Nanobody substitutions against UPF0235 protein MICA_1917

The target was UPF0235 protein MICA_1917 from Micavibrio aeruginosavorus.

Target sequence: MARNNDLNGAVLHIRLSPGASSDGFRGWMTDEQGRDVLKISVTAIAENGKANEALIKLLSKTLKHPKTAIEIRSGHTDRNKVLYFDGLAADTLASRLPR

Starting nanobody (VHH), numbered sequentially along the chain: QVQLQESGGGLVMTGGSLRLSCAVSGRTLSIFALAWFRQAPGKEREFVSGMLLNGGSTYSADSVKDRFTISRDKTKNTVYLQMNSLKPEDTAVYYCAARVNVSSRINLNPKGYDYWGQGTQVTVSS

Computed backbone of the complex, before any changes:
Amino acid sequence: MARNNDLNGAVLHIRLSPGASSDGFRGWMTDEQGRDVLKISVTAIAENGKANEALIKLLSKTLKHPKTAIEIRSGHTDRNKVLYFDGLAADTLASRLPR
Amino acid sequence: QVQLQESGGGLVMTGGSLRLSCAVSGRTLSIFALAWFRQAPGKEREFVSGMLLNGGSTYSADSVKDRFTISRDKTKNTVYLQMNSLKPEDTAVYYCAARVNVSSRINLNPKGYDYWGQGTQVTVSS
Repeated sequence: MARNNDLNGAVLHIRLSPGASSDGFRGWMTDEQGRDVLKISVTAIAENGKANEALIKLLSKTLKHPKTAIEIRSGHTDRNKVLYFDGLAADTLASRLPR
Repeated sequence: QVQLQESGGGLVMTGGSLRLSCAVSGRTLSIFALAWFRQAPGKEREFVSGMLLNGGSTYSADSVKDRFTISRDKTKNTVYLQMNSLKPEDTAVYYCAARVNVSSRINLNPKGYDYWGQGTQVTVSS
């Protein structure tokens, strides 16, 4: 988990769908608090951290950002996750996401 | 941490103009969007105008969209609110706010913003 006093990077809220037919980005939704959440699917199942591993791999490739600089800040065992991207500017992250 | 400092408020006559400034400093890589909110006496804080830093997309509340313009100077990490044709109804404390959560849209809800300035008073007299 990233340390708060070292935080300088983008924050992204996602909803992960494991065990899907394909990896991919499934658009934005609004959660109960009015927060935008990006829907993401991975083929990996939700077992032994496999889905989280696949999520980080997909994001690292898509965003051209090192896996070691991508952290699941919350929701390790929850489909709703908060991700932190150390050293990645929020506007750069947004520009690299598929539409 | 992110710090926001507003300036440019004051007293102005109906029909006049002001330009508010919001200087942004600190760990600015995390900032996705900036917005102006305002709060008049006895009312809730309301959205005025906002900007996504990616691509510069903007959105303004219907009540001000033809009169207020949000803009940015990347070289100074400063966001502006140009307020023209001011009306007494525009009298309020104006706040700059920053949002770190990446999204597809400008958020109109104050709860969607993580950092706030102290506010600057704008008073429009008859």

All structures and effects here came from computational prediction, and none was confirmed by experiment.

Step 1. With valine in place of Leu29 and leucine in place of Phe32, both in the binder's CDR1, the modelled interface deteriorated. Leu29 had rested against target Asn8, Gly87 and Ala89, with backbone hydrogen bonds to Asn8 and Ala90, while Phe32 had covered target Ala90 and Ala94. The variant could not be placed reliably. Two smaller side chains may have left this surface underfilled, and the starting design remained the incumbent.

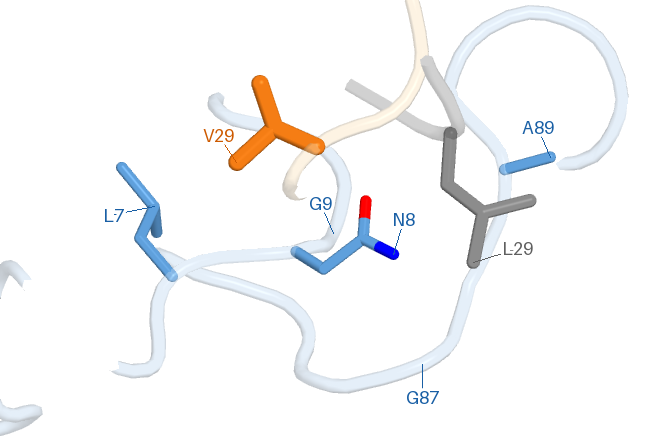
Valine in place of binder Leu29, overlaid on the earlier pose near target Asn8, Gly87 and Ala89, with the old side chain gray, the new one orange and target residues blue. Here and below, any dashes link polar atoms that lie close in one sampled model; the description keeps to bonds found in a majority of the models.

Step 2. Threonine in place of Arg27, threonine in place of Val102 and tyrosine in place of Asn107 made the nanobody far less likely to bind, by the model. Arg27 had lain along target Asp6, Leu7 and Asn8, and Asn107 had only grazed target Gly34. Val102, in CDR3, had paired its backbone with target Val11 and nestled among Leu12, Ala90, Leu93 and Ala94. No dependable pose emerged. A hydroxyl in that nonpolar patch was a plausible cost, though it was not tested alone.

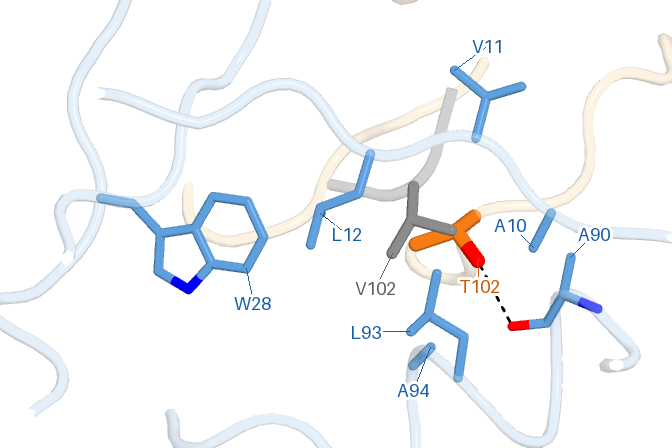
Threonine in place of binder Val102, among target Val11, Leu12, Ala90, Leu93 and Ala94.

Step 3. Arginine in place of Ser103, in CDR3, was expected to hurt severely. The serine had sat against target Asp36, where a positive charge might seem welcome, yet the variant's position on the target became uncertain. The long side chain probably needed more room than this site offered.

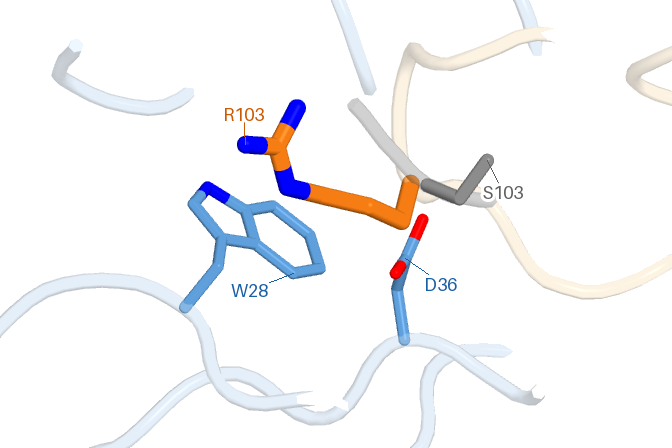
Arginine in place of binder Ser103, beside target Trp28 and Asp36.

Step 4. The binder took tyrosine in place of Phe32 and tyrosine in place of Asn54, and the model judged it less likely to bind. Phe32 had met target Ala90 and Ala94, and Asn54, in CDR2, had met target Asp91, Ala94 and Ser95. The new contacts could not be assigned with confidence. Added bulk may have crowded this helical part of the target, through either tyrosine or both.

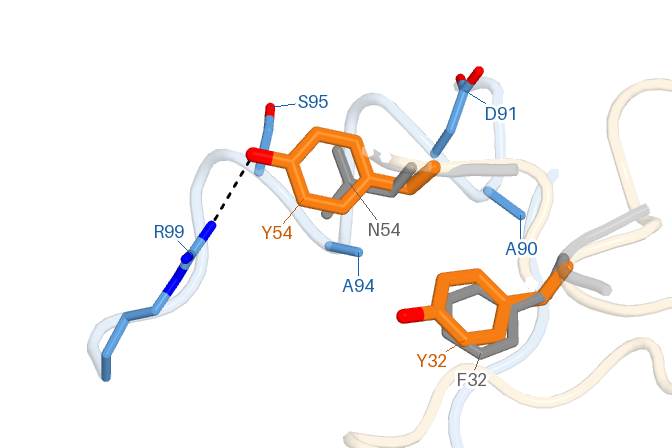
Tyrosines in place of binder Phe32 and Asn54, near target Ala90, Asp91, Ala94 and Ser95.

Step 5. Tryptophan in place of Thr28, phenylalanine in place of Leu29 and alanine in place of Ser104 left the modelled interface about as good as before. In a shifted pose, binder Trp28 found no lasting partner, while Phe29 lay against target Asn8, Gly9, Leu88 and Ala89, keeping the backbone bond to Ala90 but not to Asn8. Binder Ala104 still met target Trp28 but lost the backbone bond to Asp36, and binder Ser30 gained a hydrogen bond to the backbone of target Leu7. Gains and losses apparently cancelled, and the incumbent stayed.

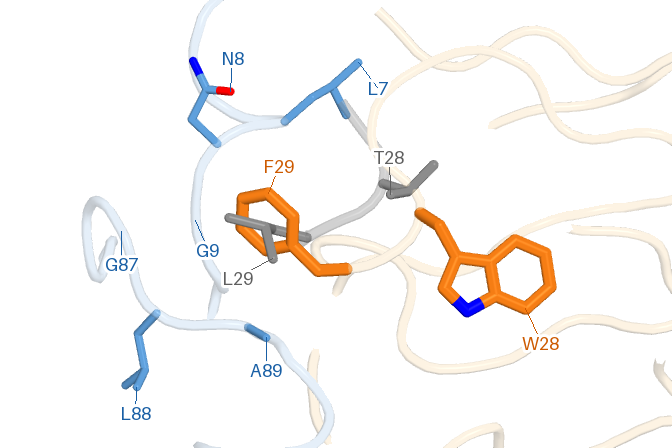
Tryptophan in place of binder Thr28 and phenylalanine in place of Leu29, near target Asn8, Gly9, Leu88 and Ala89.

Step 6. With phenylalanine in place of Leu29 and isoleucine in place of both Val100 and Val102, the modelled interface deteriorated sharply. No trustworthy pose remained. Phe29 had been tolerated in step 5, and Val100 had only brushed target Val11, so suspicion fell on Ile102. The site around target Leu12 and Leu93 may have been too snug for an extra carbon, although this combination could not establish that.

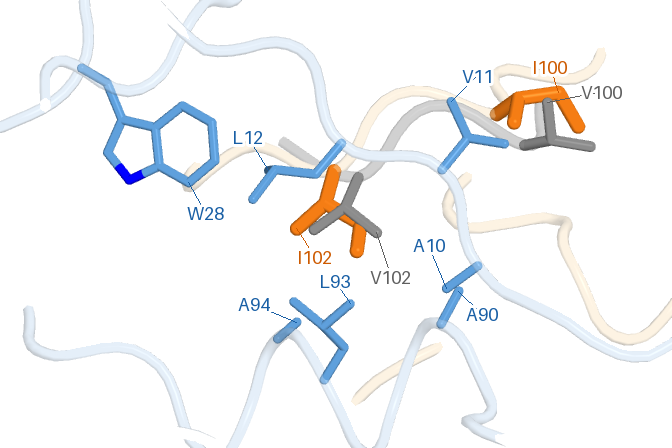
Isoleucines in place of binder Val100 and Val102, near target Val11, Leu12 and Leu93.

Step 7. Isoleucine in place of Arg27, together with glutamine in place of Phe32, was expected to hurt. The arginine had run along target Asp6 to Asn8 and the ring had covered target Ala90 and Ala94, but the variant had no reliable placement. A polar amide seemed a poor match for two alanine methyl groups, though Ile27 could also have contributed.

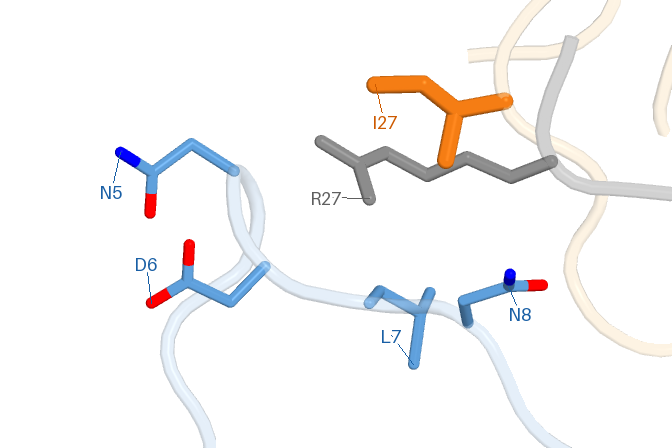
Isoleucine in place of binder Arg27, overlaid on the earlier pose beside target Asp6, Leu7 and Asn8.

Step 8. With asparagine in place of Ser104, the modelled interface improved. Asn104 stayed against target Trp28 and gave up the backbone bond to Asp36, and binder Leu29 lost touch with target Gly87. Elsewhere in CDR3, Arg99 gained a salt bridge to target Asp36, Arg105 a hydrogen bond to target Thr30, and Asn107 one to the backbone of target Gly34. The benefit therefore appeared indirect, perhaps from a better seated loop. This variant became the incumbent.

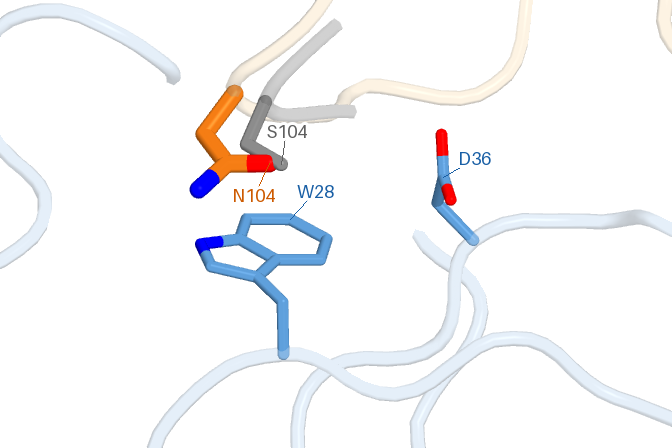
Asparagine in place of binder Ser104, beside target Trp28 and Asp36.

Step 9. Asparagine in place of Ile31 and phenylalanine in place of Arg99 made binding much less likely, by the model. Ile31 had hardly reached target Ala90, whereas Arg99 had held the new salt bridge to target Asp36, which phenylalanine cannot form. The variant's pose was uncertain. The lost charge was one possible cause, and altered loop shape from either substitution was another.

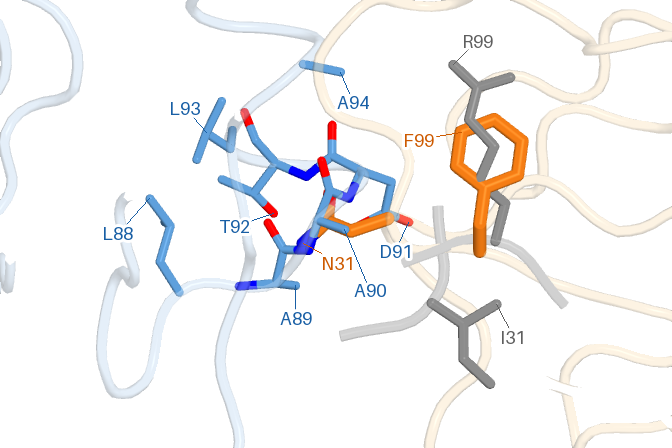
Asparagine in place of binder Ile31 and phenylalanine in place of Arg99, overlaid on the earlier pose with target Leu88 through Ala94.

Step 10. Aspartate in place of Ser103 was expected to hurt greatly. In the incumbent, the serine had touched target Trp28 and hydrogen-bonded to Asp36; the variant gave no credible arrangement. A carboxylate here would probably repel target Asp36. Since arginine had also fared badly, the position appeared to need a small, uncharged side chain.

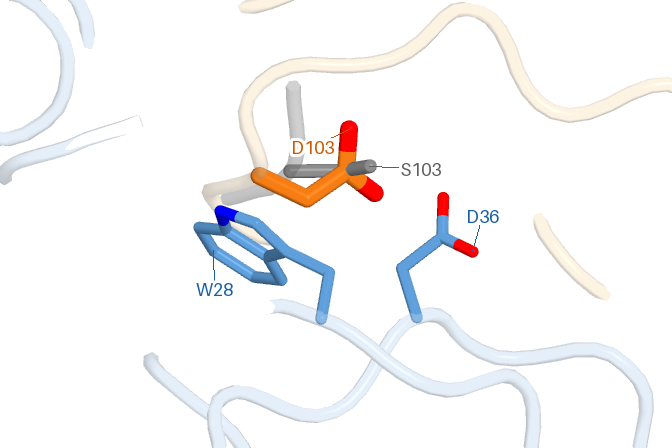
Aspartate in place of binder Ser103, beside target Trp28 and Asp36.

Step 11. Valine in place of Arg27 and glycine in place of Asn101 made no appreciable difference to predicted binding. Val27 kept contact with target Leu7 and Asn8 but not Asp6. Asn101 had met target His13 and bonded to the backbone of Asp36, whereas Gly101 merely skimmed target Val11. Neither original side chain seemed essential, and the incumbent was retained.

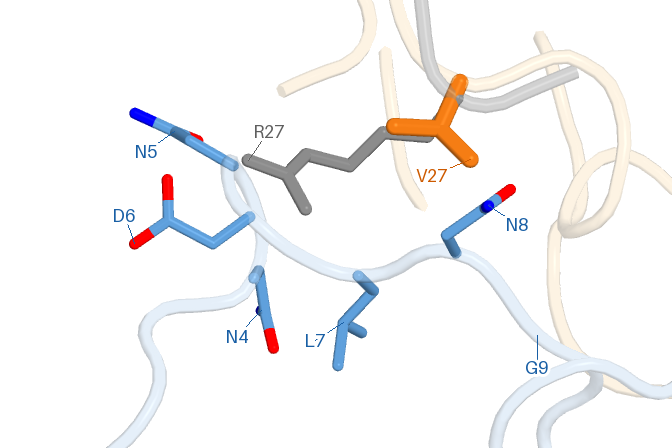
Valine in place of binder Arg27, alongside target Asp6, Leu7 and Asn8.

Step 12. Given tryptophan in place of Leu29 and leucine in place of Phe32, the nanobody was less likely to bind, by the model. Trp29 held no stable contact, forfeiting the backbone bonds to target Asn8 and Ala90. Leu32 met target Ala90 and Asp91 instead of Ala94. New CDR3 contacts with target Trp28, Met29 and Asp36 evidently did not compensate. The indole may have been too large to keep CDR1 seated, though Leu32 had also been part of the setback in step 1.

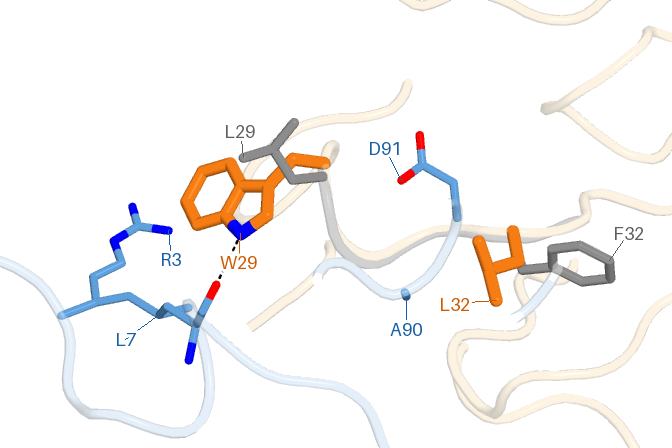
Tryptophan in place of binder Leu29 and leucine in place of Phe32, with the old binder overlaid on the new pose near target Leu7, Ala90 and Asp91.

Step 13. Aspartate in place of Asn101, with alanine in place of Pro110, was expected to help. Asp101 stayed against target His13 and now hydrogen-bonded to it, rather than to the backbone of target Asp36. A carboxylate is a good acceptor for a histidine ring, which may explain the gain. Binder position 110 made no persistent contact before or after, but an effect on loop flexibility could not be excluded. Both substitutions entered the incumbent.

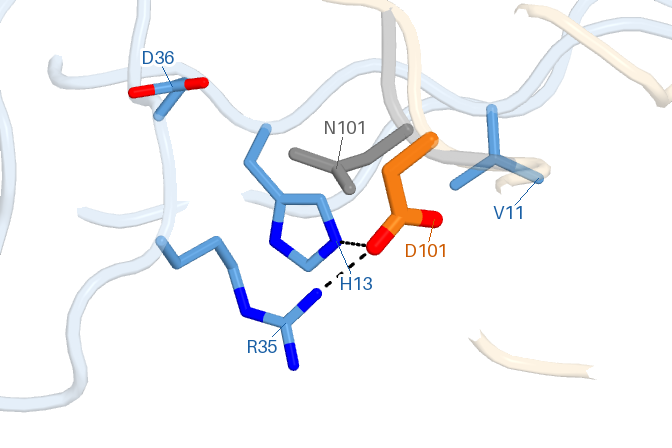
Aspartate in place of binder Asn101, near target His13, Arg35 and Asp36.

Step 14. With tryptophan in place of Arg105, the modelled interface deteriorated badly. Arg105 had by then formed a salt bridge with target Asp36, which the neutral indole scarcely reached. Binder Asn54 gained contacts with target Ala94 and Ser95, but the lost charge pairing probably mattered much more.

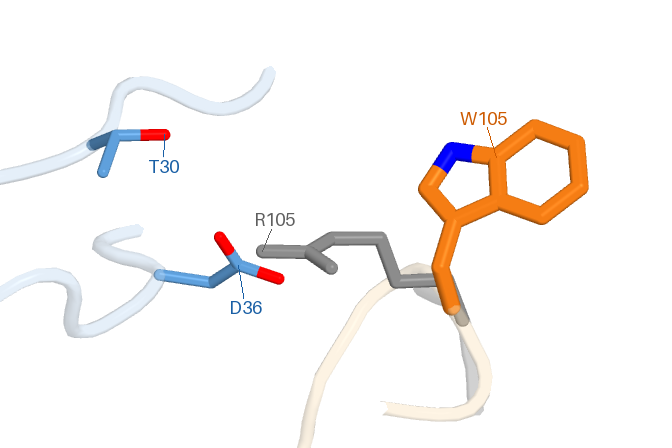
Tryptophan in place of binder Arg105, near target Thr30 and Asp36.

Step 15. Tyrosine in place of Val100 left the nanobody far less likely to bind, by the model. The valine had made only glancing contact with target Val11, while the tyrosine pressed against both Leu7 and Val11. The contacts did not explain this result.

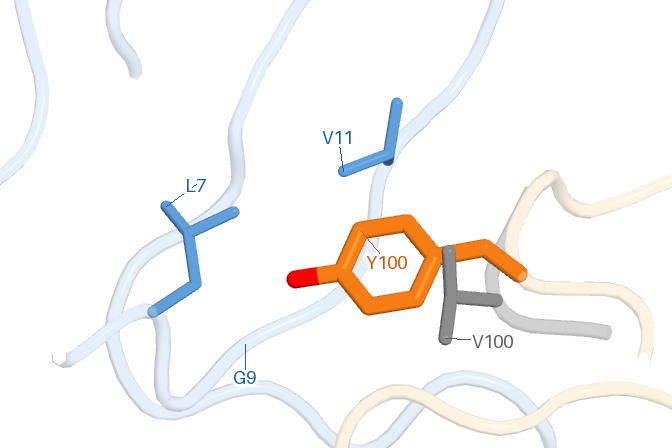
Tyrosine in place of binder Val100, near target Leu7, Gly9 and Val11.

Step 16. Histidine in place of Phe32 and serine in place of Asn54 were together expected to hurt. Phe32 had rested on target Ala94, whereas His32 only brushed Ala90 and Ala94. Ser54 remained against target Asp91 without the backbone hydrogen bond that Asn54 had made. Either loss could have loosened the modelled hold on this helix.

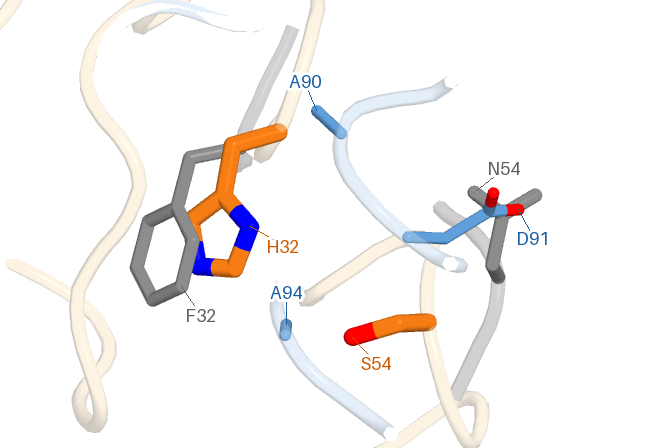
Histidine in place of binder Phe32 and serine in place of Asn54, with the old binder overlaid on the new pose beside target Ala90, Asp91 and Ala94.

Step 17. The binder received arginine in place of Leu29, tryptophan in place of Leu53 and tyrosine in place of Val100, and the modelled interface deteriorated. Arg29 kept the backbone bond to target Ala90 and added a hydrogen bond to the backbone of Gly87, but both it and binder Arg27 lost target Asn8. Trp53 lacked even leucine's faint contact with target Asp91, and Tyr100 lay on target Leu7. Releasing Asn8 may have been costly, as may the tyrosine, given step 15.

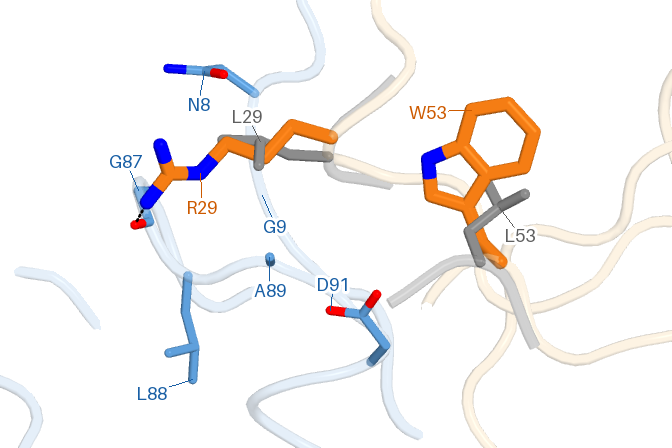
Arginine in place of binder Leu29 and tryptophan in place of Leu53, with target Asn8, Gly87, Ala89 and Asp91.

Step 18. Arginine in place of Leu29, paired with glutamate in place of Leu108, made binding more likely, by the model. Arg29 touched target Asn8 and preserved the backbone bond to Ala90, but lacked leucine's other contacts. Binder Asn54, Val100 and Ser103 gained packing against target Ala94, Val11 and Trp28, respectively. Binder position 108 had no regular partner in either form. The gain may have reflected a small resettling of the interface, and both substitutions passed into the incumbent without either being isolated.

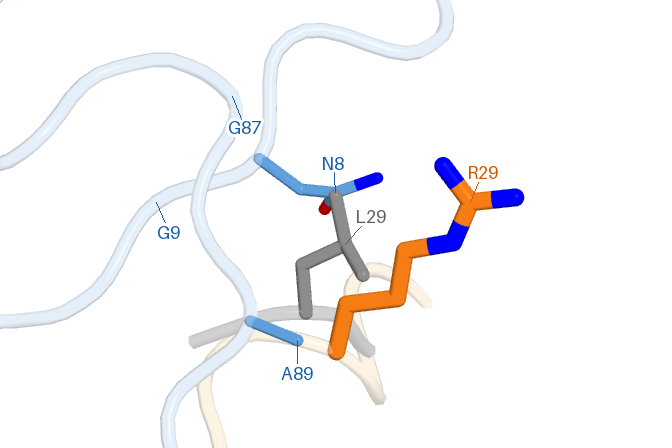
Arginine in place of binder Leu29, near target Asn8, Gly9, Gly87 and Ala89.

Step 19. With valine in place of Ile31, tryptophan in place of Leu53 and tyrosine in place of Val100, the modelled interface improved, and all three were kept. Val31 still only grazed target Ala90, Trp53 had no sustained contact, and Tyr100 met target Leu7 instead of Val11. Binder Arg29 gained a hydrogen bond to target Asn8 and contact with Leu88, while binder Asn107 bonded to target Asp36. Binder Asn54 left target Ala94, and the salt bridges from binder Arg99 to target Asp36 and binder Asp101 to target Arg35 disappeared. Only Val31 and Glu108 distinguished this variant from that of step 17, suggesting that residues with little direct contact influenced how well the others fitted.

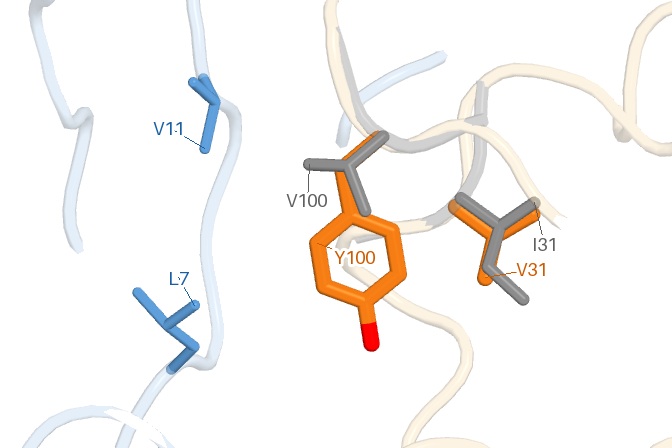
Tyrosine in place of binder Val100 and valine in place of Ile31, with target Leu7 and Val11.

The step 19 design was the best overall, with a confidently predicted interface, and by the model it was far more likely to bind than the starting nanobody. It carried Arg29, Val31, Trp53, Tyr100, Asp101, Asn104, Glu108 and Ala110.

Final sequence: QVQLQESGGGLVMTGGSLRLSCAVSGRTRSVFALAWFRQAPGKEREFVSGMLWNGGSTYSADSVKDRFTISRDKTKNTVYLQMNSLKPEDTAVYYCAARYDVSNRINENAKGYDYWGQGTQVTVSS

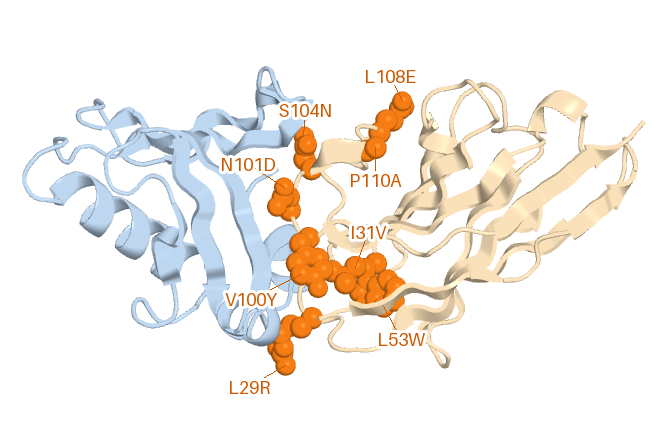
The whole final complex, with the target pale blue, the binder pale orange and side chains that differ from the start as orange spheres.

The predictions favored a binder anchored by backbone pairing, from its position 102 to target Val11 and from its position 29 to target Ala90. Valine at 102 suited the nonpolar patch around target Leu12 and Leu93; threonine and isoleucine there appeared only in combinations that fared very badly. Binder position 29 accepted leucine, phenylalanine or arginine in variants that also stayed in touch with target Asn8. Binder Phe32 over target Ala94 and binder Asn54 beside target Asp91 were best retained, although neither was replaced alone.

On the polar side of the site, the model preferred a small, neutral Ser103 and a positive Arg105 facing target Asp36, and Asn104 against target Trp28. Binder Asp101, introduced alongside Ala110, offered an acceptor to target His13, while binder Asn107 and Asn109 bonded to the backbones of target Gly34 and Gln33, respectively. The clearest things to avoid in the binder were a charged residue at 103 and tryptophan in place of Arg105. Tyrosine at 100 called for caution: it was strongly disfavored as a single substitution, yet belonged to the best predicted design once other loop residues had changed.